Fitting a minibinder to a Nocardioidaceae metallopeptidase family protein

This site on a metallopeptidase family protein from a Nocardioidaceae bacterium posed a problem of mixed chemistry. A long loop offered exposed backbone and nonpolar side chains interspersed with acids, while a neighbouring helix presented arginines. A 70-residue minibinder had to accommodate both.

Target sequence: MLPGPLSPDARAAGPTSREEFDELVLSLVDRLGGRLEAELADVEFGTEDVPQVPTDWIDEPVPFGSHVRAGNRTPARIVLFRRPIEARTNTRLERAALVNEVLVEHIADLLGRDPAEIDP

Starting binder: DYIFDIKKVGDDFKVKLKIDGEEYEVLVHKDENGKLDVLLVIGKSSKEEIDKIDDFFDNNSEKYSDLFLQ

All structures and binding outcomes here were computed, not measured. At the outset, the binder's fourth strand paired with the target loop through backbone hydrogen bonds from Val41 and the adjoining Gly43. Each candidate was built from, and compared with, the best design so far, the incumbent.

1. The bottom line on V38L/I50H was essentially unchanged predicted binding. Leu38, on the fourth strand, packed against target Val50, which valine had only grazed. His50, in the first helix, kept the contact with target Gln52 and also reached Val50. The extra contacts brought no clear benefit, and the starting design stayed.

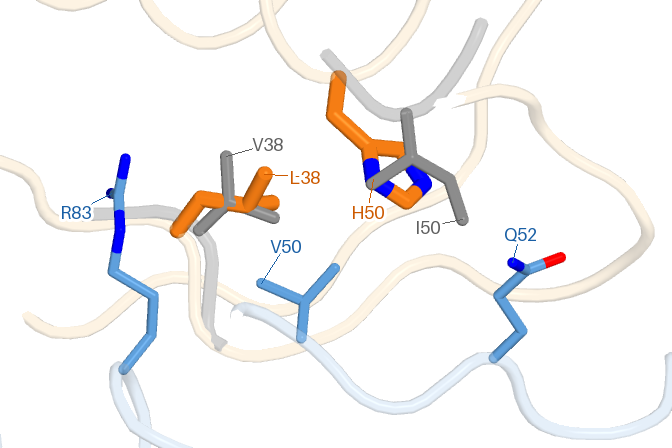
Binder mutations V38L/I50H beside Val50, Gln52 and Arg83, with old side chains gray, new ones orange and target residues blue. The close-ups each come from a single predicted structure, whose polar contacts are dashed; the text follows the consensus of the predictions, so the two can differ.

2. For G43K, the short version was that binding was predicted to worsen. Lysine kept the backbone hydrogen bond to target Val53 but added no contact of its own. Glycine's flexibility may suit this loop position, though the contacts did not explain the decline.

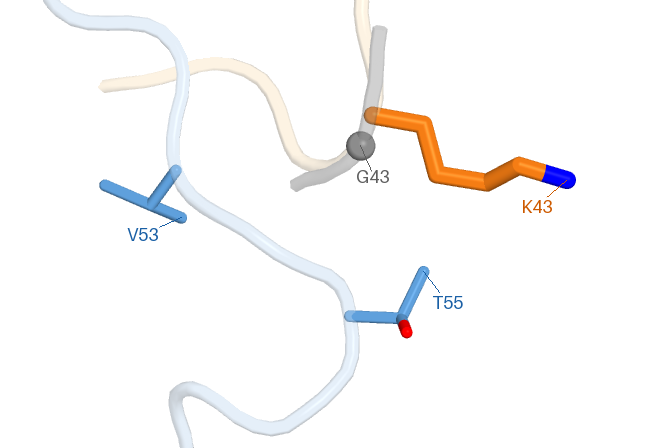
G43K beside target Val53 and Thr55.

3. Introduced into this binder, V41K/S45P was a major setback for predicted binding. Val41 had paired with the backbone of target Pro51 and Val53, and the Ser45 backbone had bonded to target Gln52. No reliable pose emerged. Lysine favors strands less than valine, and proline lacks an amide hydrogen, so either could have been responsible.

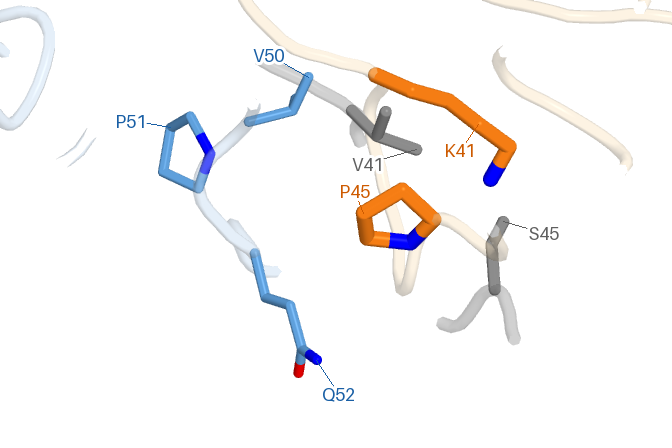
V41K/S45P with target Val50, Pro51 and Gln52.

4. The outcome of V38I/S45G was a predicted gain in binding. Ile38 packed against target Val50, extending valine's reach while keeping its strand-favoring branched shape. Gly45 lost the hydrogen bond to target Gln52, but binder Gly43 picked one up, and binder Leu39 met target Arg83 and Ala87. The pair entered the incumbent, their contributions unresolved.

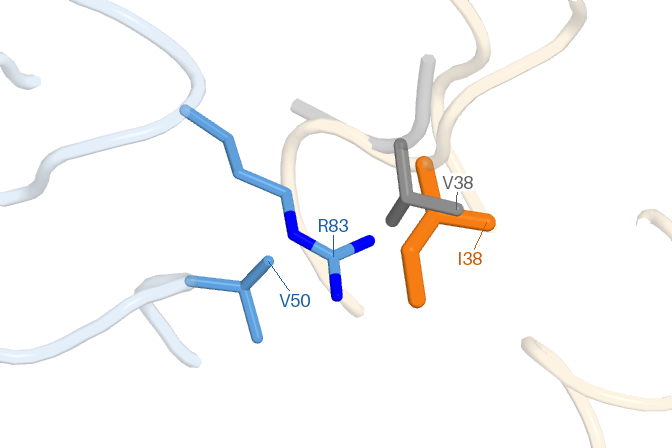
V38I beside target Val50 and Arg83.

5. Following I38G/V41R, predicted binding was sharply reduced. The model could not place the binder with confidence. Glycine removed the side chain that had covered target Val50, while arginine put a charge at the centre of the backbone pairing. Both plausibly weakened the strand.

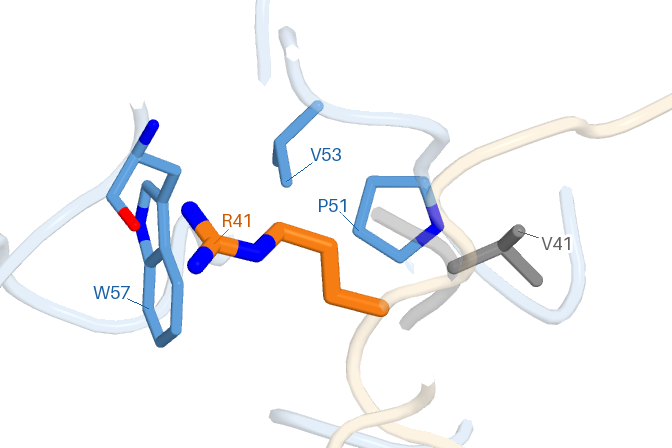
V41R, laid onto the earlier design's pose, with target Pro51, Val53 and Trp57.

6. Once D5E/K14R/G45A was made, the predicted interaction was strengthened. Ala45 restored a backbone hydrogen bond to target Gln52 as binder Gly43 gave its own up. Arg14, on the second strand, brushed target Ile58, where lysine had made no lasting contact; position 5 remained uninvolved. All three were carried forward, with none individually tested.

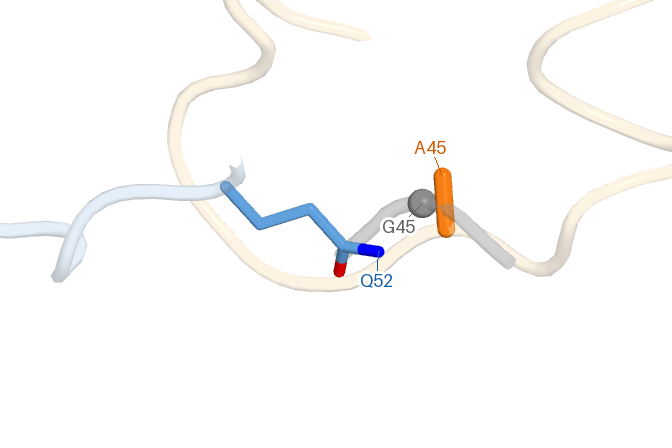
G45A beside target Gln52.

7. The bottom line on R14H/I38V/G43L was much poorer predicted binding. His14 gained packing on target Ile58 and Leu43 on target Thr55. However, the shorter Val38 and binder Ile50 both lost target Val50, and binder Ile42 lost target Val53. The new peripheral contacts apparently could not compensate.

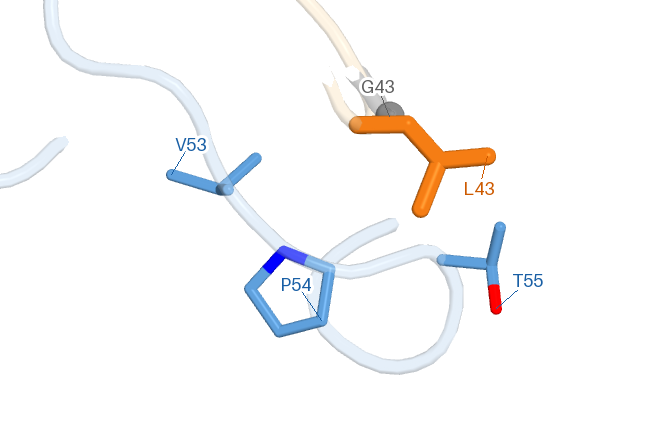
G43L with target Val53, Pro54 and Thr55.

8. For D12N/R14Y/H29E, the short version was far weaker predicted binding. Neutral Asn12 gave up the salt bridge to target Arg88, and Glu29 hardly reached target Ala87, against which histidine had rested. Tyr14 did pack on target Ile58. Losing the hold on the target helix was a plausible, unisolated cause.

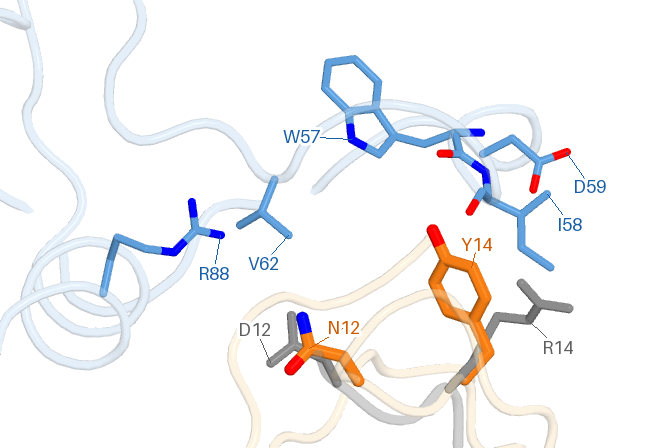
D12N/R14Y among target Trp57, Ile58, Asp59, Val62 and Arg88.

9. Introduced into the incumbent, H29L/I50K was a setback for predicted binding. Leu29 still touched target Ala87, and Lys50 added target Gln52 to its Val50 contact. Elsewhere, binder Leu39 lost target Arg83 and Ala87, and binder Ile38 lost a backbone hydrogen bond to Arg83.

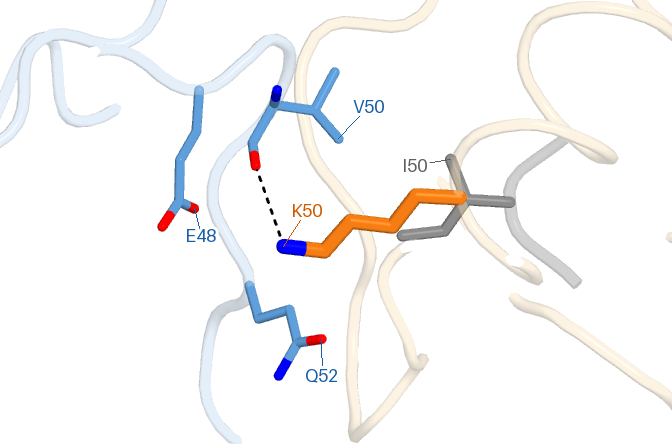
I50K near target Glu48, Val50 and Gln52.

10. The outcome of H29L alone was a predicted loss of binding. Leucine, on the third strand, again replaced histidine against target Ala87, and the same Ile38 and Leu39 contacts disappeared. It could therefore account for the previous decline without I50K. Histidine's flat, polar ring may better suit this arginine-flanked spot.

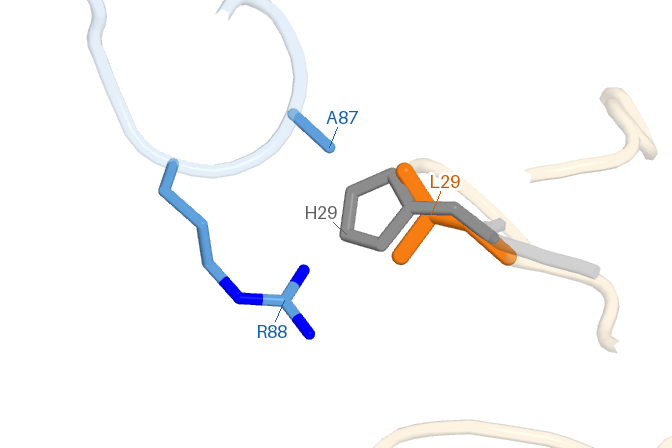
H29L beside target Ala87 and Arg88.

11. Following L27V/D54N, predicted binding was reduced. The smaller Val27 still met target Trp57. In the binder's first helix, Asn54 exchanged a salt bridge with target Arg83 for hydrogen bonds to Arg83 and Asp49, while binder Leu39 again left the target helix. Neither mutation could be singled out.

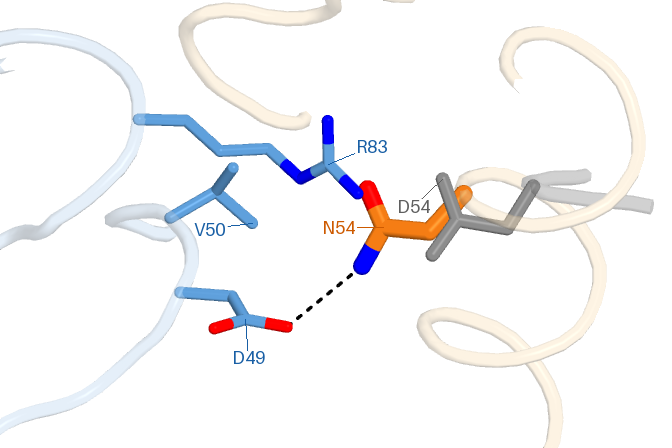
D54N with target Asp49, Val50 and Arg83.

12. Once L39M/I42E was made, the predicted interaction was severely undermined. Met39 shifted from target Arg83 and Ala87 to Pro84, Ala87 and Arg88. Glu42 retained target Val53 and Thr55 but lost Trp57. A carboxylate in this largely nonpolar patch seemed the likelier culprit, since it would be costly to strip of water.

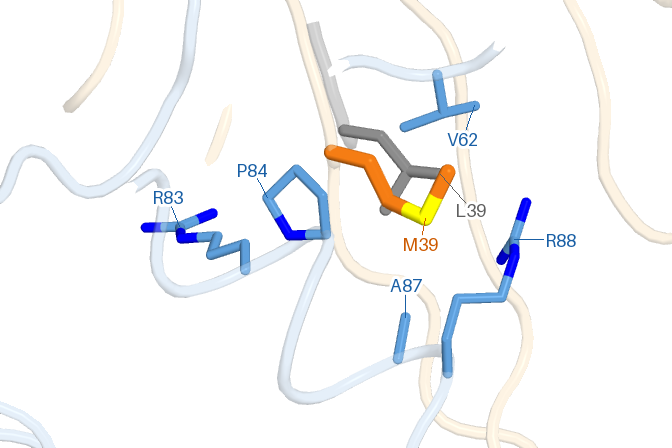
L39M among target Val62, Arg83, Pro84, Ala87 and Arg88.

13. The bottom line on I42L was much poorer predicted binding. Isoleucine had packed against target Val53, Thr55 and Trp57; leucine kept only Thr55. Because these side chains are isomers, the result pointed to shape: branching next to the backbone apparently mattered in a way that hydrophobicity could not replace.

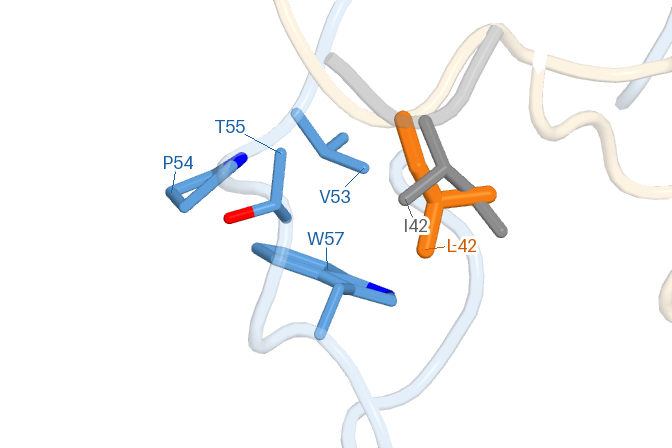
I42L with target Val53, Pro54, Thr55 and Trp57.

14. For D54L, the short version was better predicted binding. Leucine surrendered the salt bridge to target Arg83 and packed against target Asp49, probably relieving an unfavorable meeting of acids. Binder Leu39 moved onto target Val62 and Pro84, and binder Arg14 bonded to the backbone of target Trp57. This candidate became the incumbent.

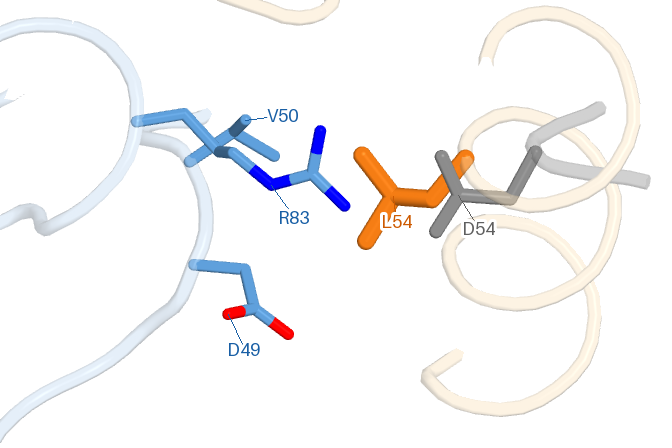
D54L beside target Asp49, Val50 and Arg83.

15. Introduced next, L54H was a setback for predicted binding. Histidine only skimmed target Asp49, Val50 and Arg83, and binder Leu39 lost target Val62 and Pro84. Removing the negative charge was apparently not the whole story; leucine's packing seemed to count too.

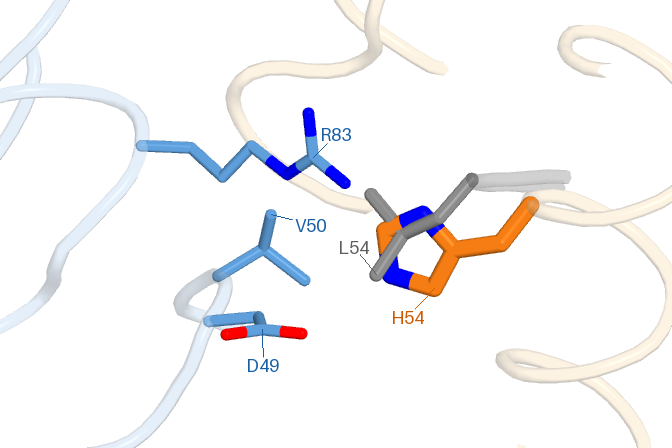
L54H near target Asp49, Val50 and Arg83.

16. The outcome of R14M/L40G was a large predicted loss of binding. Leu40 had nestled among target Pro51, Val53, Trp57 and Val62, a cluster that glycine could not fill. Met14 lost the hydrogen bond to target Trp57, and binder Asp12 its salt bridge. The emptied cluster probably dominated, though the mutations were not separated.

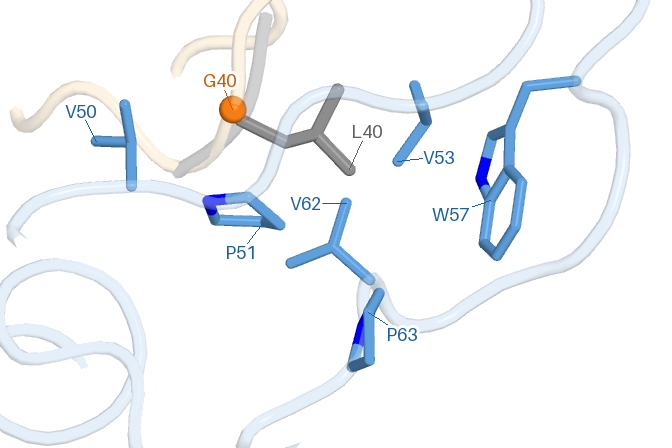
L40G with target Val50, Pro51, Val53, Trp57, Val62 and Pro63.

17. Following L54N, predicted binding was reduced. Asparagine hydrogen-bonded to target Asp49 and Arg83, yet binder Leu39 lost target Pro84. Such exposed hydrogen bonds compete with water and may have been worth less than leucine's nonpolar contact.

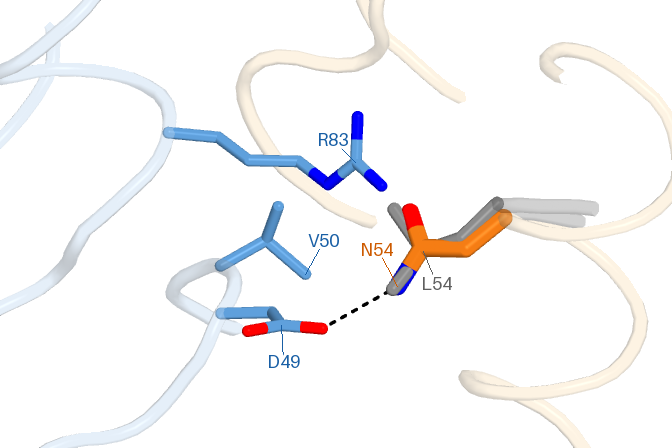
L54N beside target Asp49, Val50 and Arg83.

18. Once L40V/V41Y/D58E was made, the predicted interaction was badly undermined. Val40 kept target Pro51 and Val53 but fell short of Trp57 and Val62. Tyr41 preserved the backbone pairing and added packing on target Val50 and Gln52, while Glu58 lost aspartate's salt bridge to target Arg83. Either loss could have outweighed the tyrosine's contacts.

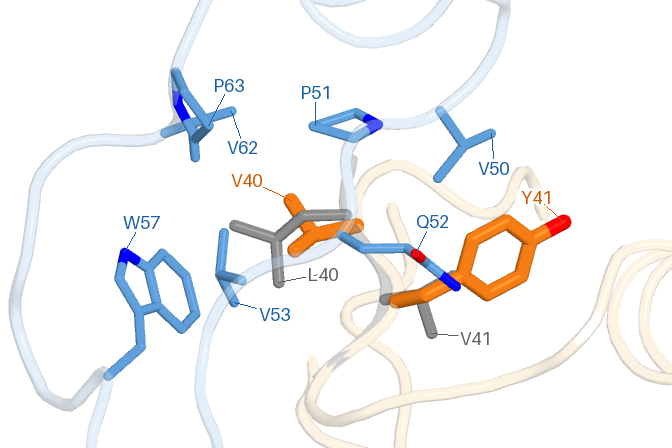
L40V/V41Y with target Val50, Pro51, Gln52, Val53, Trp57, Val62 and Pro63.

19. The bottom line on L39Y/L54Q was poorer predicted binding. Tyr39 added target Arg83 and Ala87 to leucine's contacts, and Gln54 traded packing on target Asp49 for a hydrogen bond to Arg83. Meanwhile, binder Ile38 lost target Val50 and binder Leu40 lost target Val62. The decline matched other polar replacements of Leu54, leaving tyrosine's own effect uncertain.

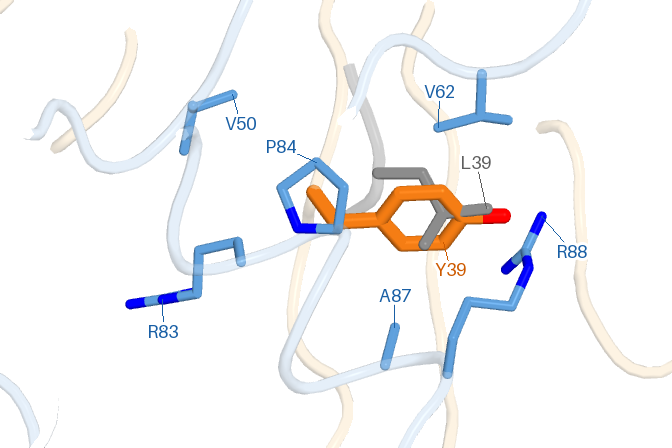
L39Y among target Val50, Val62, Arg83, Pro84, Ala87 and Arg88.

The best design was candidate 14, carrying D5E/K14R/V38I/S45A/D54L relative to the start. It had a confidently modelled interface and far better predicted binding than the original.

Final binder: DYIFEIKKVGDDFRVKLKIDGEEYEVLVHKDENGKLDILLVIGKASKEEIDKILDFFDNNSEKYSDLFLQ

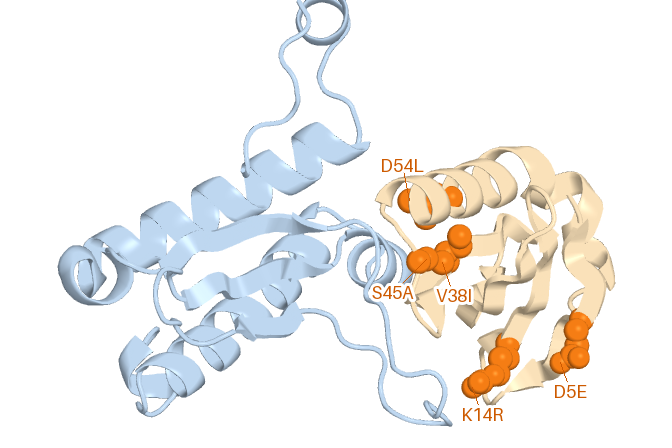
The whole final complex, target pale blue and binder pale orange, with side chains that differ from the start shown as orange spheres.

The predictions favored a binder with a nonpolar strand paired to the target loop. Val41 and Gly43 supplied the backbone hydrogen bonds, Ile38 covered target Val50, and Leu39 met target Val62 and Pro84. Leu40 needed enough length to reach target Trp57 and Val62, it appeared, and position 42 wanted isoleucine's particular shape against target Val53, Thr55 and Trp57.

Around that strand, the favored binder had leucine at 54 against target Asp49, a small residue at 45, and histidine rather than leucine at 29. It also retained Asp12 and Asp58 opposite target Arg88 and Arg83, and Arg14 at the Trp57 backbone, although these were never tested singly. The predictions argued against charges at binder positions 41 and 42, bulk at 43, smaller residues at 38 and 40, and polar ones at 54, with the caution that much of this evidence came from combined mutations.